# Reshaping a minibinder against a DinB superfamily protein

The target is a DinB superfamily protein from Bacteroidota.

Target sequence: MKRPALERLAQILHQVPAQLSAFSSEEWNTPYGPGKWNKKQVIGHLIDSAVNNHQRFVRIQFEDTPVIRYAQEEWNQYSYHRLQNERLLLQTWIAHNTFLLALLQQIPEAALERTGIGGEGKPFTLAYIVDDYVDHMEHHLKQIL

Starting minibinder: SEEEEREARRERRRRAYERARRAYDSADSLDDPAFLEARADLYKALDEDDDADDDPYYSWFLQ

Backbone model:
Amino acid sequence: MKRPALERLAQILHQVPAQLSAFSSEEWNTPYGPGKWNKKQVIGHLIDSAVNNHQRFVRIQFEDTPVIRYAQEEWNQYSYHRLQNERLLLQTWIAHNTFLLALLQQIPEAALERTGIGGEGKPFTLAYIVDDYVDHMEHHLKQIL
Amino acid sequence: SEEEEREARRERRRRAYERARRAYDSADSLDDPAFLEARADLYKALDEDDDADDDPYYSWFLQ
């Protein structure tokens, strides 16, 4: 079975760490536009996404349509991403996603049809949320590379 | 002008969001093809607009 989202995630993990590591501390702390986030905030946001979707990737496989909310704005506000060290943020993002890629590769095809529910109340399949997870990551990486 | 272009991008994003919201409201699940198409258009509009403050538009339906 082909899993295009996993191929995209693997490619991201192969190429993007070197690009991000090459930025200076000043570049990590400079917003990518007026009123926008800096790289710390973007990568921190991607860590929040990893943490919260990790719950979905695992629990959907064994719970019957679990409701798993992700309070995205509060996570951003109370994680203080702008105050974190960029090397720590990068290392955390790489490690967690490397683990997620390995985990996602083990999910059997039959499990992809299982469903979960987010904060807005509509169900989605595990296949949907895996693809959406990578789409979201790609969107944000385009902002800072 | 740059300000006119920024406003046009914001308007395209707003319209894409409204379409995605309507498709979402009509869908039984997020796997609905009409919603997926509207979502793709919304993500494209978000990619064209540099405003990170619009993260509530991106994936709002998953929180």

All structures and binding effects described here were computed rather than measured.

## The binder's second helix and the loop after it

The first trial changed the binder from D to N at positions 47 and 51. D47, in the second helix, hydrogen-bonded to the target's H139 and formed a salt bridge with its K142, while D51, in the following loop, only grazed target K36. The variant was predicted to bind better, and both changes were carried forward.

N47 kept the hydrogen bond and rested against K142, and N51 remained peripheral. Binder Y43 gained contact with target H139 but lost a hydrogen bond to D132. Removing charge from a very acidic stretch of the binder may have outweighed the lost salt bridge, though neither change could be credited alone.

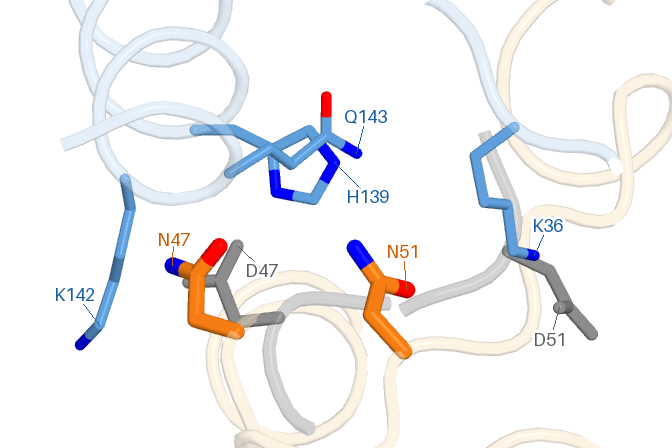
D to N at positions 47 and 51, near target K36, H139, K142 and Q143, with old side chains in gray, new ones in orange and target residues in blue. Each close-up shows one of several predicted models, with close polar atoms joined by dashes; a bond that most other predictions lack is treated as absent in the text.

## The loop between the helices and the tail

The second trial changed D to L at position 31, in the loop between the binder's helices. D31 lay against target T125 and hydrogen-bonded to both its side chain and its backbone. This variant ranked far lower than the best design so far and was dropped. It could not be placed reliably on the target, probably because leucine's side chain cannot make either bond.

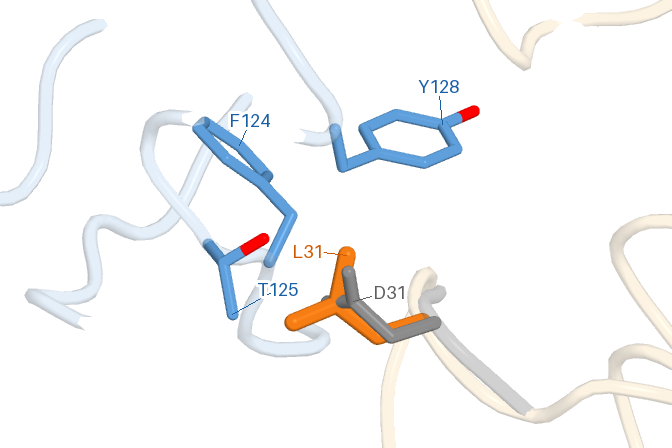
D to L at position 31, beside target F124, T125 and Y128.

In the third trial, F went to K at position 61, in the binder's tail, where the ring brushed target E120, Y128 and D132. Predicted binding was much worse, and F61 stayed. No dependable arrangement of the complex emerged. Such light contacts did not explain the result, especially as lysine might have suited the nearby acids, but the ring may have helped hold the tail in shape.

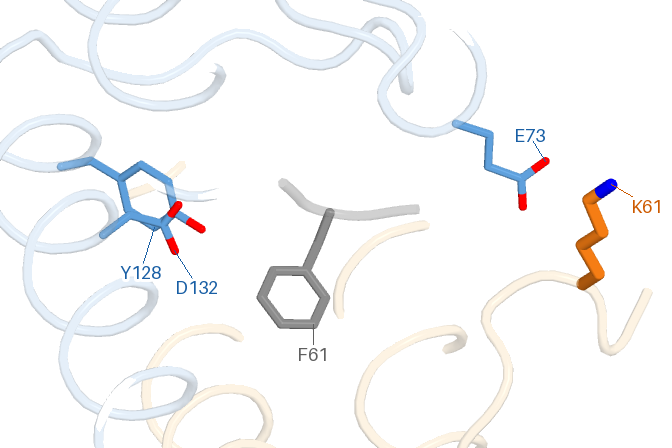
F to K at position 61, with target E73, Y128 and D132.

The fourth trial combined D to S at position 31 with N to D at position 47. D31 held target T125, and N47 met target H139 and K142. The modelled interface deteriorated sharply, so neither change was kept.

D47 recovered its salt bridge, but S31 made only faint contact with T125, and binder Q63 lost a backbone hydrogen bond to target R56. The loosened hold on T125 was the likelier cause, given the earlier leucine result, although the return of a charge at position 47 may have contributed.

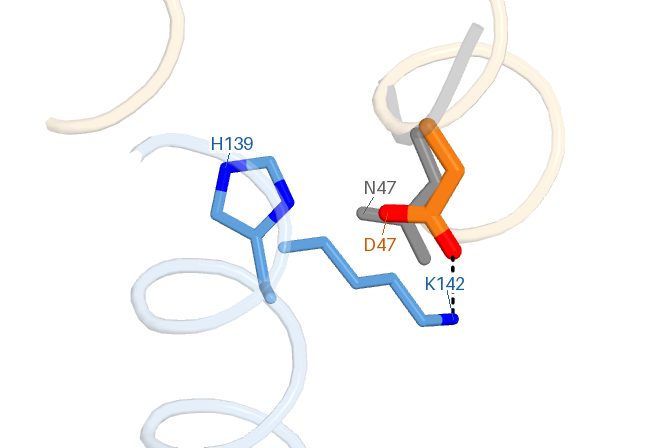
N to D at position 47, next to target H139 and K142.

## Around the binder's tyrosines

The fifth trial changed Y to H at position 43 and Q to G at position 63. Y43, in the second helix, covered target D135, H136 and H139. Q63, the binder's last residue, touched target Q72 and used its backbone to bond with R56 and G119. The pair ranked far worse and was discarded, its placement on the target being uncertain. A smaller ring could have covered less of the target helix, and glycine could have loosened the tail, but the two effects were not separable.

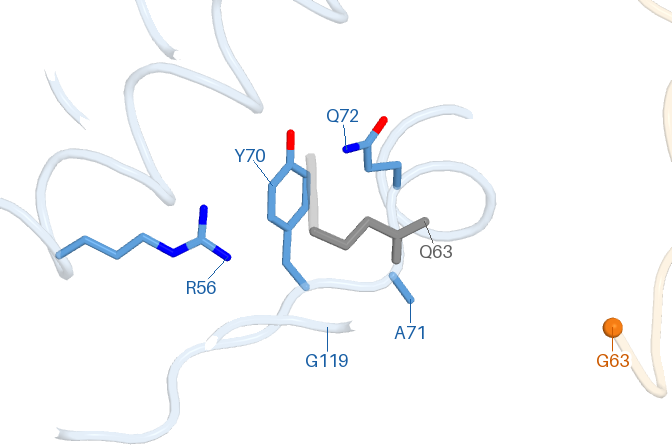
Q to G at position 63, among target R56, Y70, Q72 and G119.

For the sixth trial, Y became Q at position 24 and F became N at position 61. Y24, in the first helix, lay against target E120 and K122, hydrogen-bonding to the backbone of E120 and, through its own backbone, to K122. F61 touched the target only lightly. These changes were predicted to destabilize the complex greatly and were set aside. No trustworthy binding position was found. Since replacing F61 alone had already been costly, this said little about glutamine at position 24.

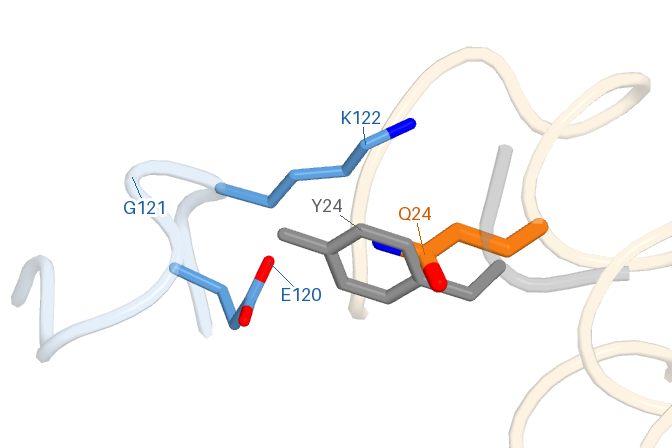
Y to Q at position 24, by target E120, G121 and K122.

The seventh trial paired D to H at position 31 with Y to S at position 58. D31 made its hydrogen bonds to target T125, whereas Y58, in the tail, had no consistent target contact in the best design so far. The variant ranked much lower and went no further, with the binder's location left unresolved. Leucine, serine and histidine at position 31 had now all accompanied large losses, suggesting that T125 favored a compact carboxylate. A contribution from S58 could not be excluded.

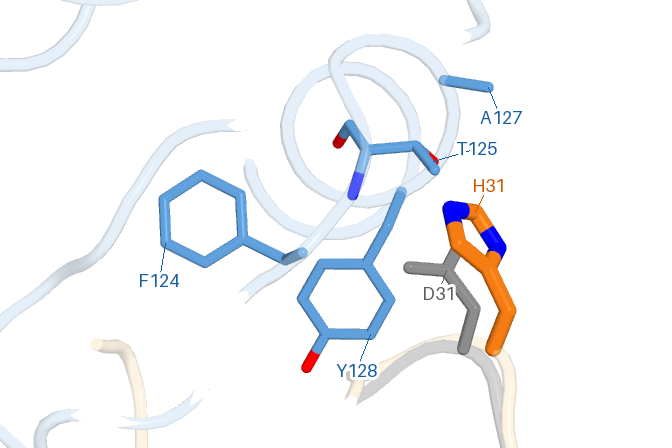
D to H at position 31, near target F124, T125, A127 and Y128.

The eighth trial made a single change, Y to H at position 24, where tyrosine rested on target E120 and K122 and hydrogen-bonded to both. The modelled interface improved, and this became the best design so far.

H24 still lay against both residues, although neither hydrogen bond appeared in this model. In the binder's tail, F61 settled against target E120 and L62 gained a backbone hydrogen bond to Y128. The smaller ring may have preserved the useful packing while letting the tail sit closer.

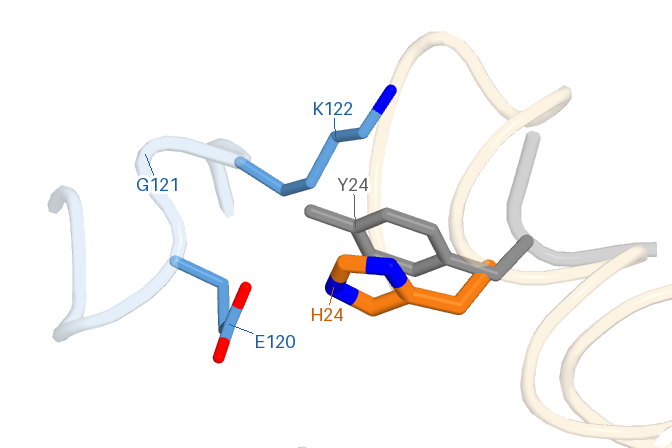
Y to H at position 24, alongside target E120, G121 and K122.

## The target helix bearing D132 and D135

The ninth trial changed Y to E at position 43 and A to D at position 52. Y43 spanned target D135, H136 and H139, and the backbone of A52, in the loop, hydrogen-bonded to target K36. The design was predicted to bind far worse and was not retained. Its fit to the target could not be established. Glutamate would have removed a broad ring and put negative charge near D135, while D52 added charge to an already acidic loop. Either could have mattered.

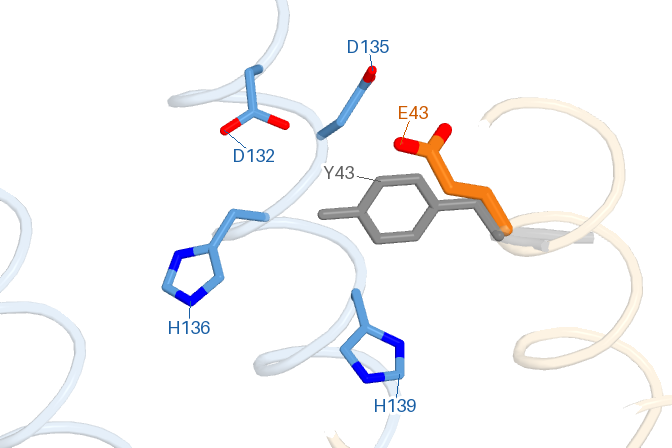
Y to E at position 43, facing target D132, D135, H136 and H139.

In the tenth trial, R went to H at position 39 and S to G at position 59. R39, in the second helix, formed salt bridges with target D132 and D135 and hydrogen-bonded to Y128. S59, in the tail, skimmed target H136 and H139. A steep drop in rank followed, and both changes were left behind. The model gave no reliable complex. Histidine is shorter than arginine and mostly neutral, so it probably could not bridge the two aspartates, though glycine may also have made the tail too flexible.

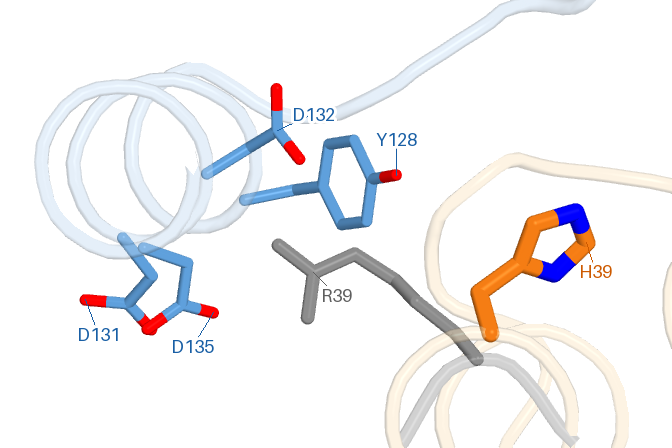
R to H at position 39, opposite target Y128, D131, D132 and D135.

## The binder loop beside target K142 and Q143

The eleventh trial changed D to P at position 50 and S to D at position 59. D50 had no lasting contact with the target, and S59 only skimmed its H136 and H139. Together the changes were predicted to stabilize the complex, and both joined the best design so far.

P50 nestled against target K142 and Q143, with a backbone hydrogen bond to Q143, and binder N51 came to rest on target Y32. D59 made no consistent contact. Proline restricts the backbone and may have held the loop in a suitable shape, but its effect was not isolated from that of D59.

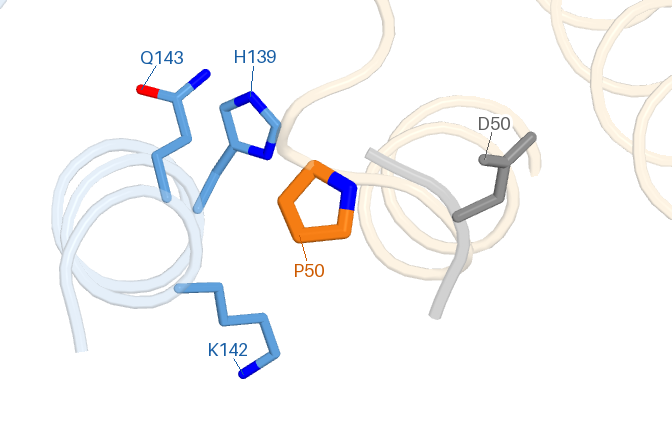
D to P at position 50, close to target H139, K142 and Q143.

The twelfth trial changed P to Y at position 50, replacing the residue that sat against target K142 and Q143. The variant ranked far worse, so proline remained. No convincing bound arrangement was found. Tyrosine may have been too bulky here or, like the original aspartate, unable to constrain the loop.

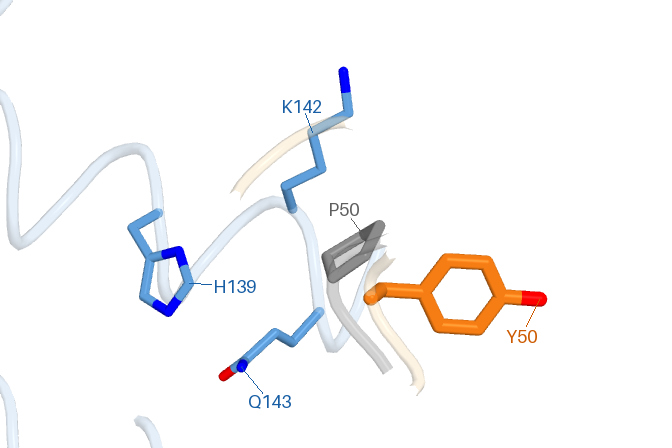
P to Y at position 50, with target H139, K142 and Q143.

## The tail and its neighboring contacts

The thirteenth trial combined D to Y at position 28 with Y to F at position 58. D28, between the binder's helices, grazed target P123, and Y58 had no regular partner on the target. The pair was predicted to bind worse and was not adopted.

Y28 only brushed target K122 and P123, while F58 packed against H139. However, binder F61, L62 and Q63 lost their respective contacts with target E120, Y128 and R56. One new contact seemed to be a poor exchange for a looser tail.

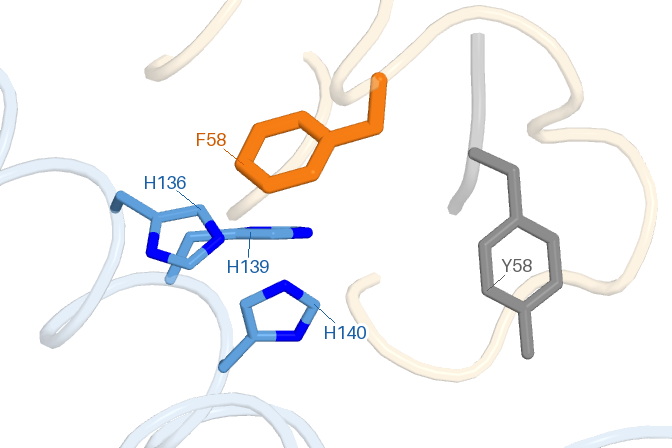
Y to F at position 58, near target H136, H139 and H140.

The fourteenth trial changed R to E at position 39 and Q to E at position 63. R39 held target Y128, D132 and D135, while Q63 hydrogen-bonded to target R56 and the backbone of G119. The modelled interface deteriorated severely, and the changes were dropped. Where the binder would sit was unclear. Reversing the charge at position 39 likely turned attraction to the aspartates into repulsion, though E63 may have shared the blame.

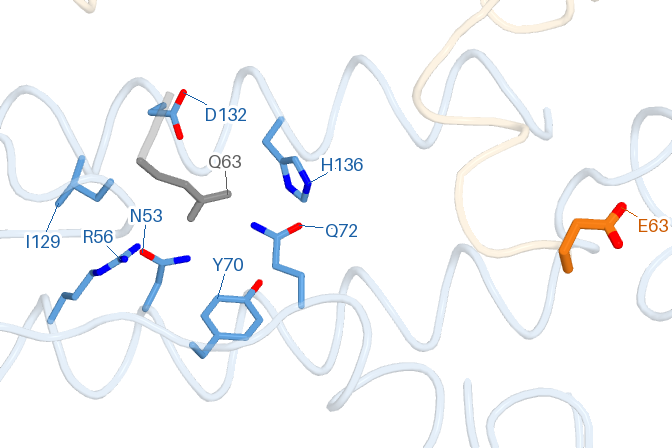
Q to E at position 63, surrounded by target N53, R56, Y70, Q72 and D132.

In the fifteenth trial, L became F at position 30 and L became T at position 46. L30, between the helices, fitted against target K122, F124 and Y128 and made a backbone hydrogen bond with P123. L46, in the second helix, lightly touched target H139. The result ranked far lower, and both leucines were kept. The complex could not be modelled with confidence. Phenylalanine may have crowded a snug site, or threonine, which favors helices less than leucine does, may have weakened the binder's fold.

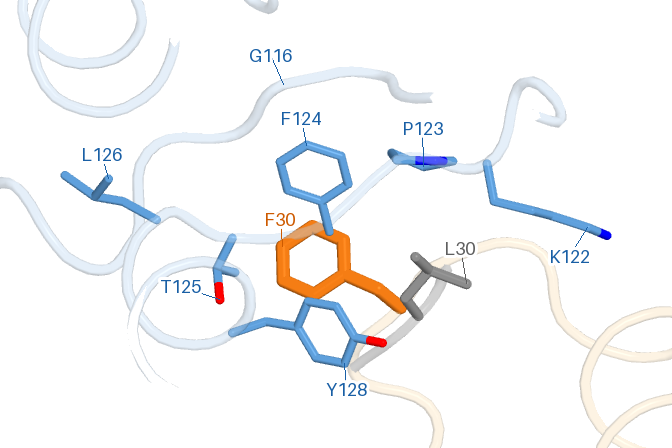
L to F at position 30, against target K122, P123, F124 and Y128.

The sixteenth trial changed N to D at position 51 and Y to P at position 57. In the binder's long terminal loop, N51 rested on target Y32 and hydrogen-bonded to the backbone of Q143, and Y57 packed against target W37. The variant ranked lower and was not carried forward.

Neither new residue kept a stable contact, and the binder shifted. Its D53 reached target Y32, but R39, Y43 and P50 lost packing against target D135, H139 and K142, respectively. Disturbing the loop apparently unsettled the second helix too.

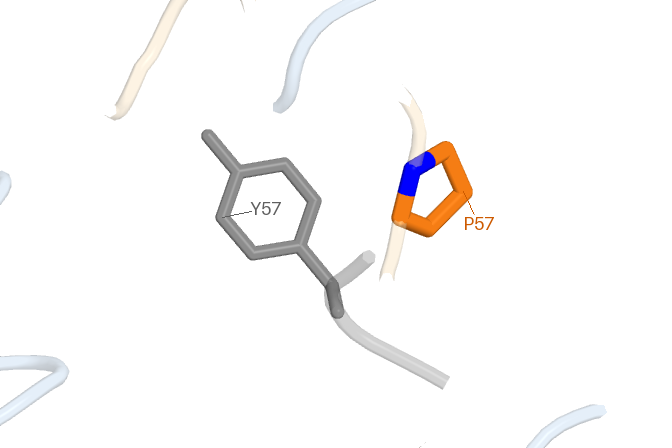
Y to P at position 57, with no target residue close enough to be drawn.

## What the target favors

The best design overall came from the eleventh trial. It carried Y to H at position 24, D to N at positions 47 and 51, D to P at position 50 and S to D at position 59. It ranked far higher than the starting design, and its interface was predicted with confidence.

Final minibinder: SEEEEREARRERRRRAYERARRAHDSADSLDDPAFLEARADLYKALNEDPNADDDPYYDWFLQ

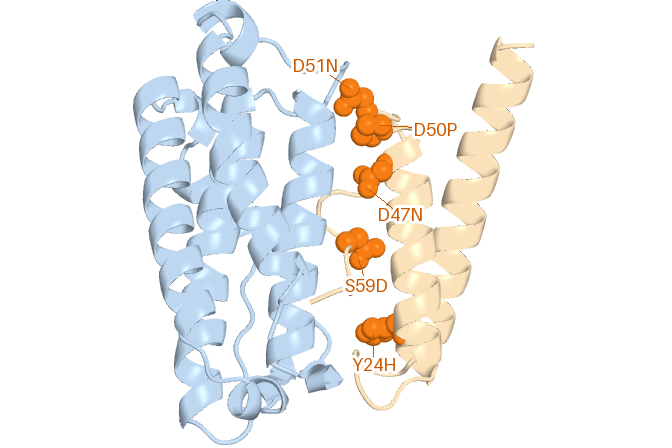
The whole final complex, with the target in pale blue, the binder in pale orange and the side chains that differ from the start as orange spheres.

The predictions favored aspartate at binder position 31 to hydrogen-bond with target T125, histidine over tyrosine at 24 against target E120 and K122, proline at 50 against target K142 and Q143, and phenylalanine at 61 in the tail. Each of these positions was tested with a change of its own.

Paired changes gave less certain support to arginine at binder position 39 for target D132 and D135, tyrosine at 43 across target D135, H136 and H139, and leucine at 30 against target F124 and Y128. They also favored neutral asparagines at 47 and 51, tyrosine at 57 on target W37, and glutamine at 63 beside target R56.

The predictions argued against placing acids opposite the target's D132 and D135, enlarging the side chains at binder positions 30 and 50, or giving up the hydrogen bonds to target T125 or the tail's contacts for an added contact elsewhere.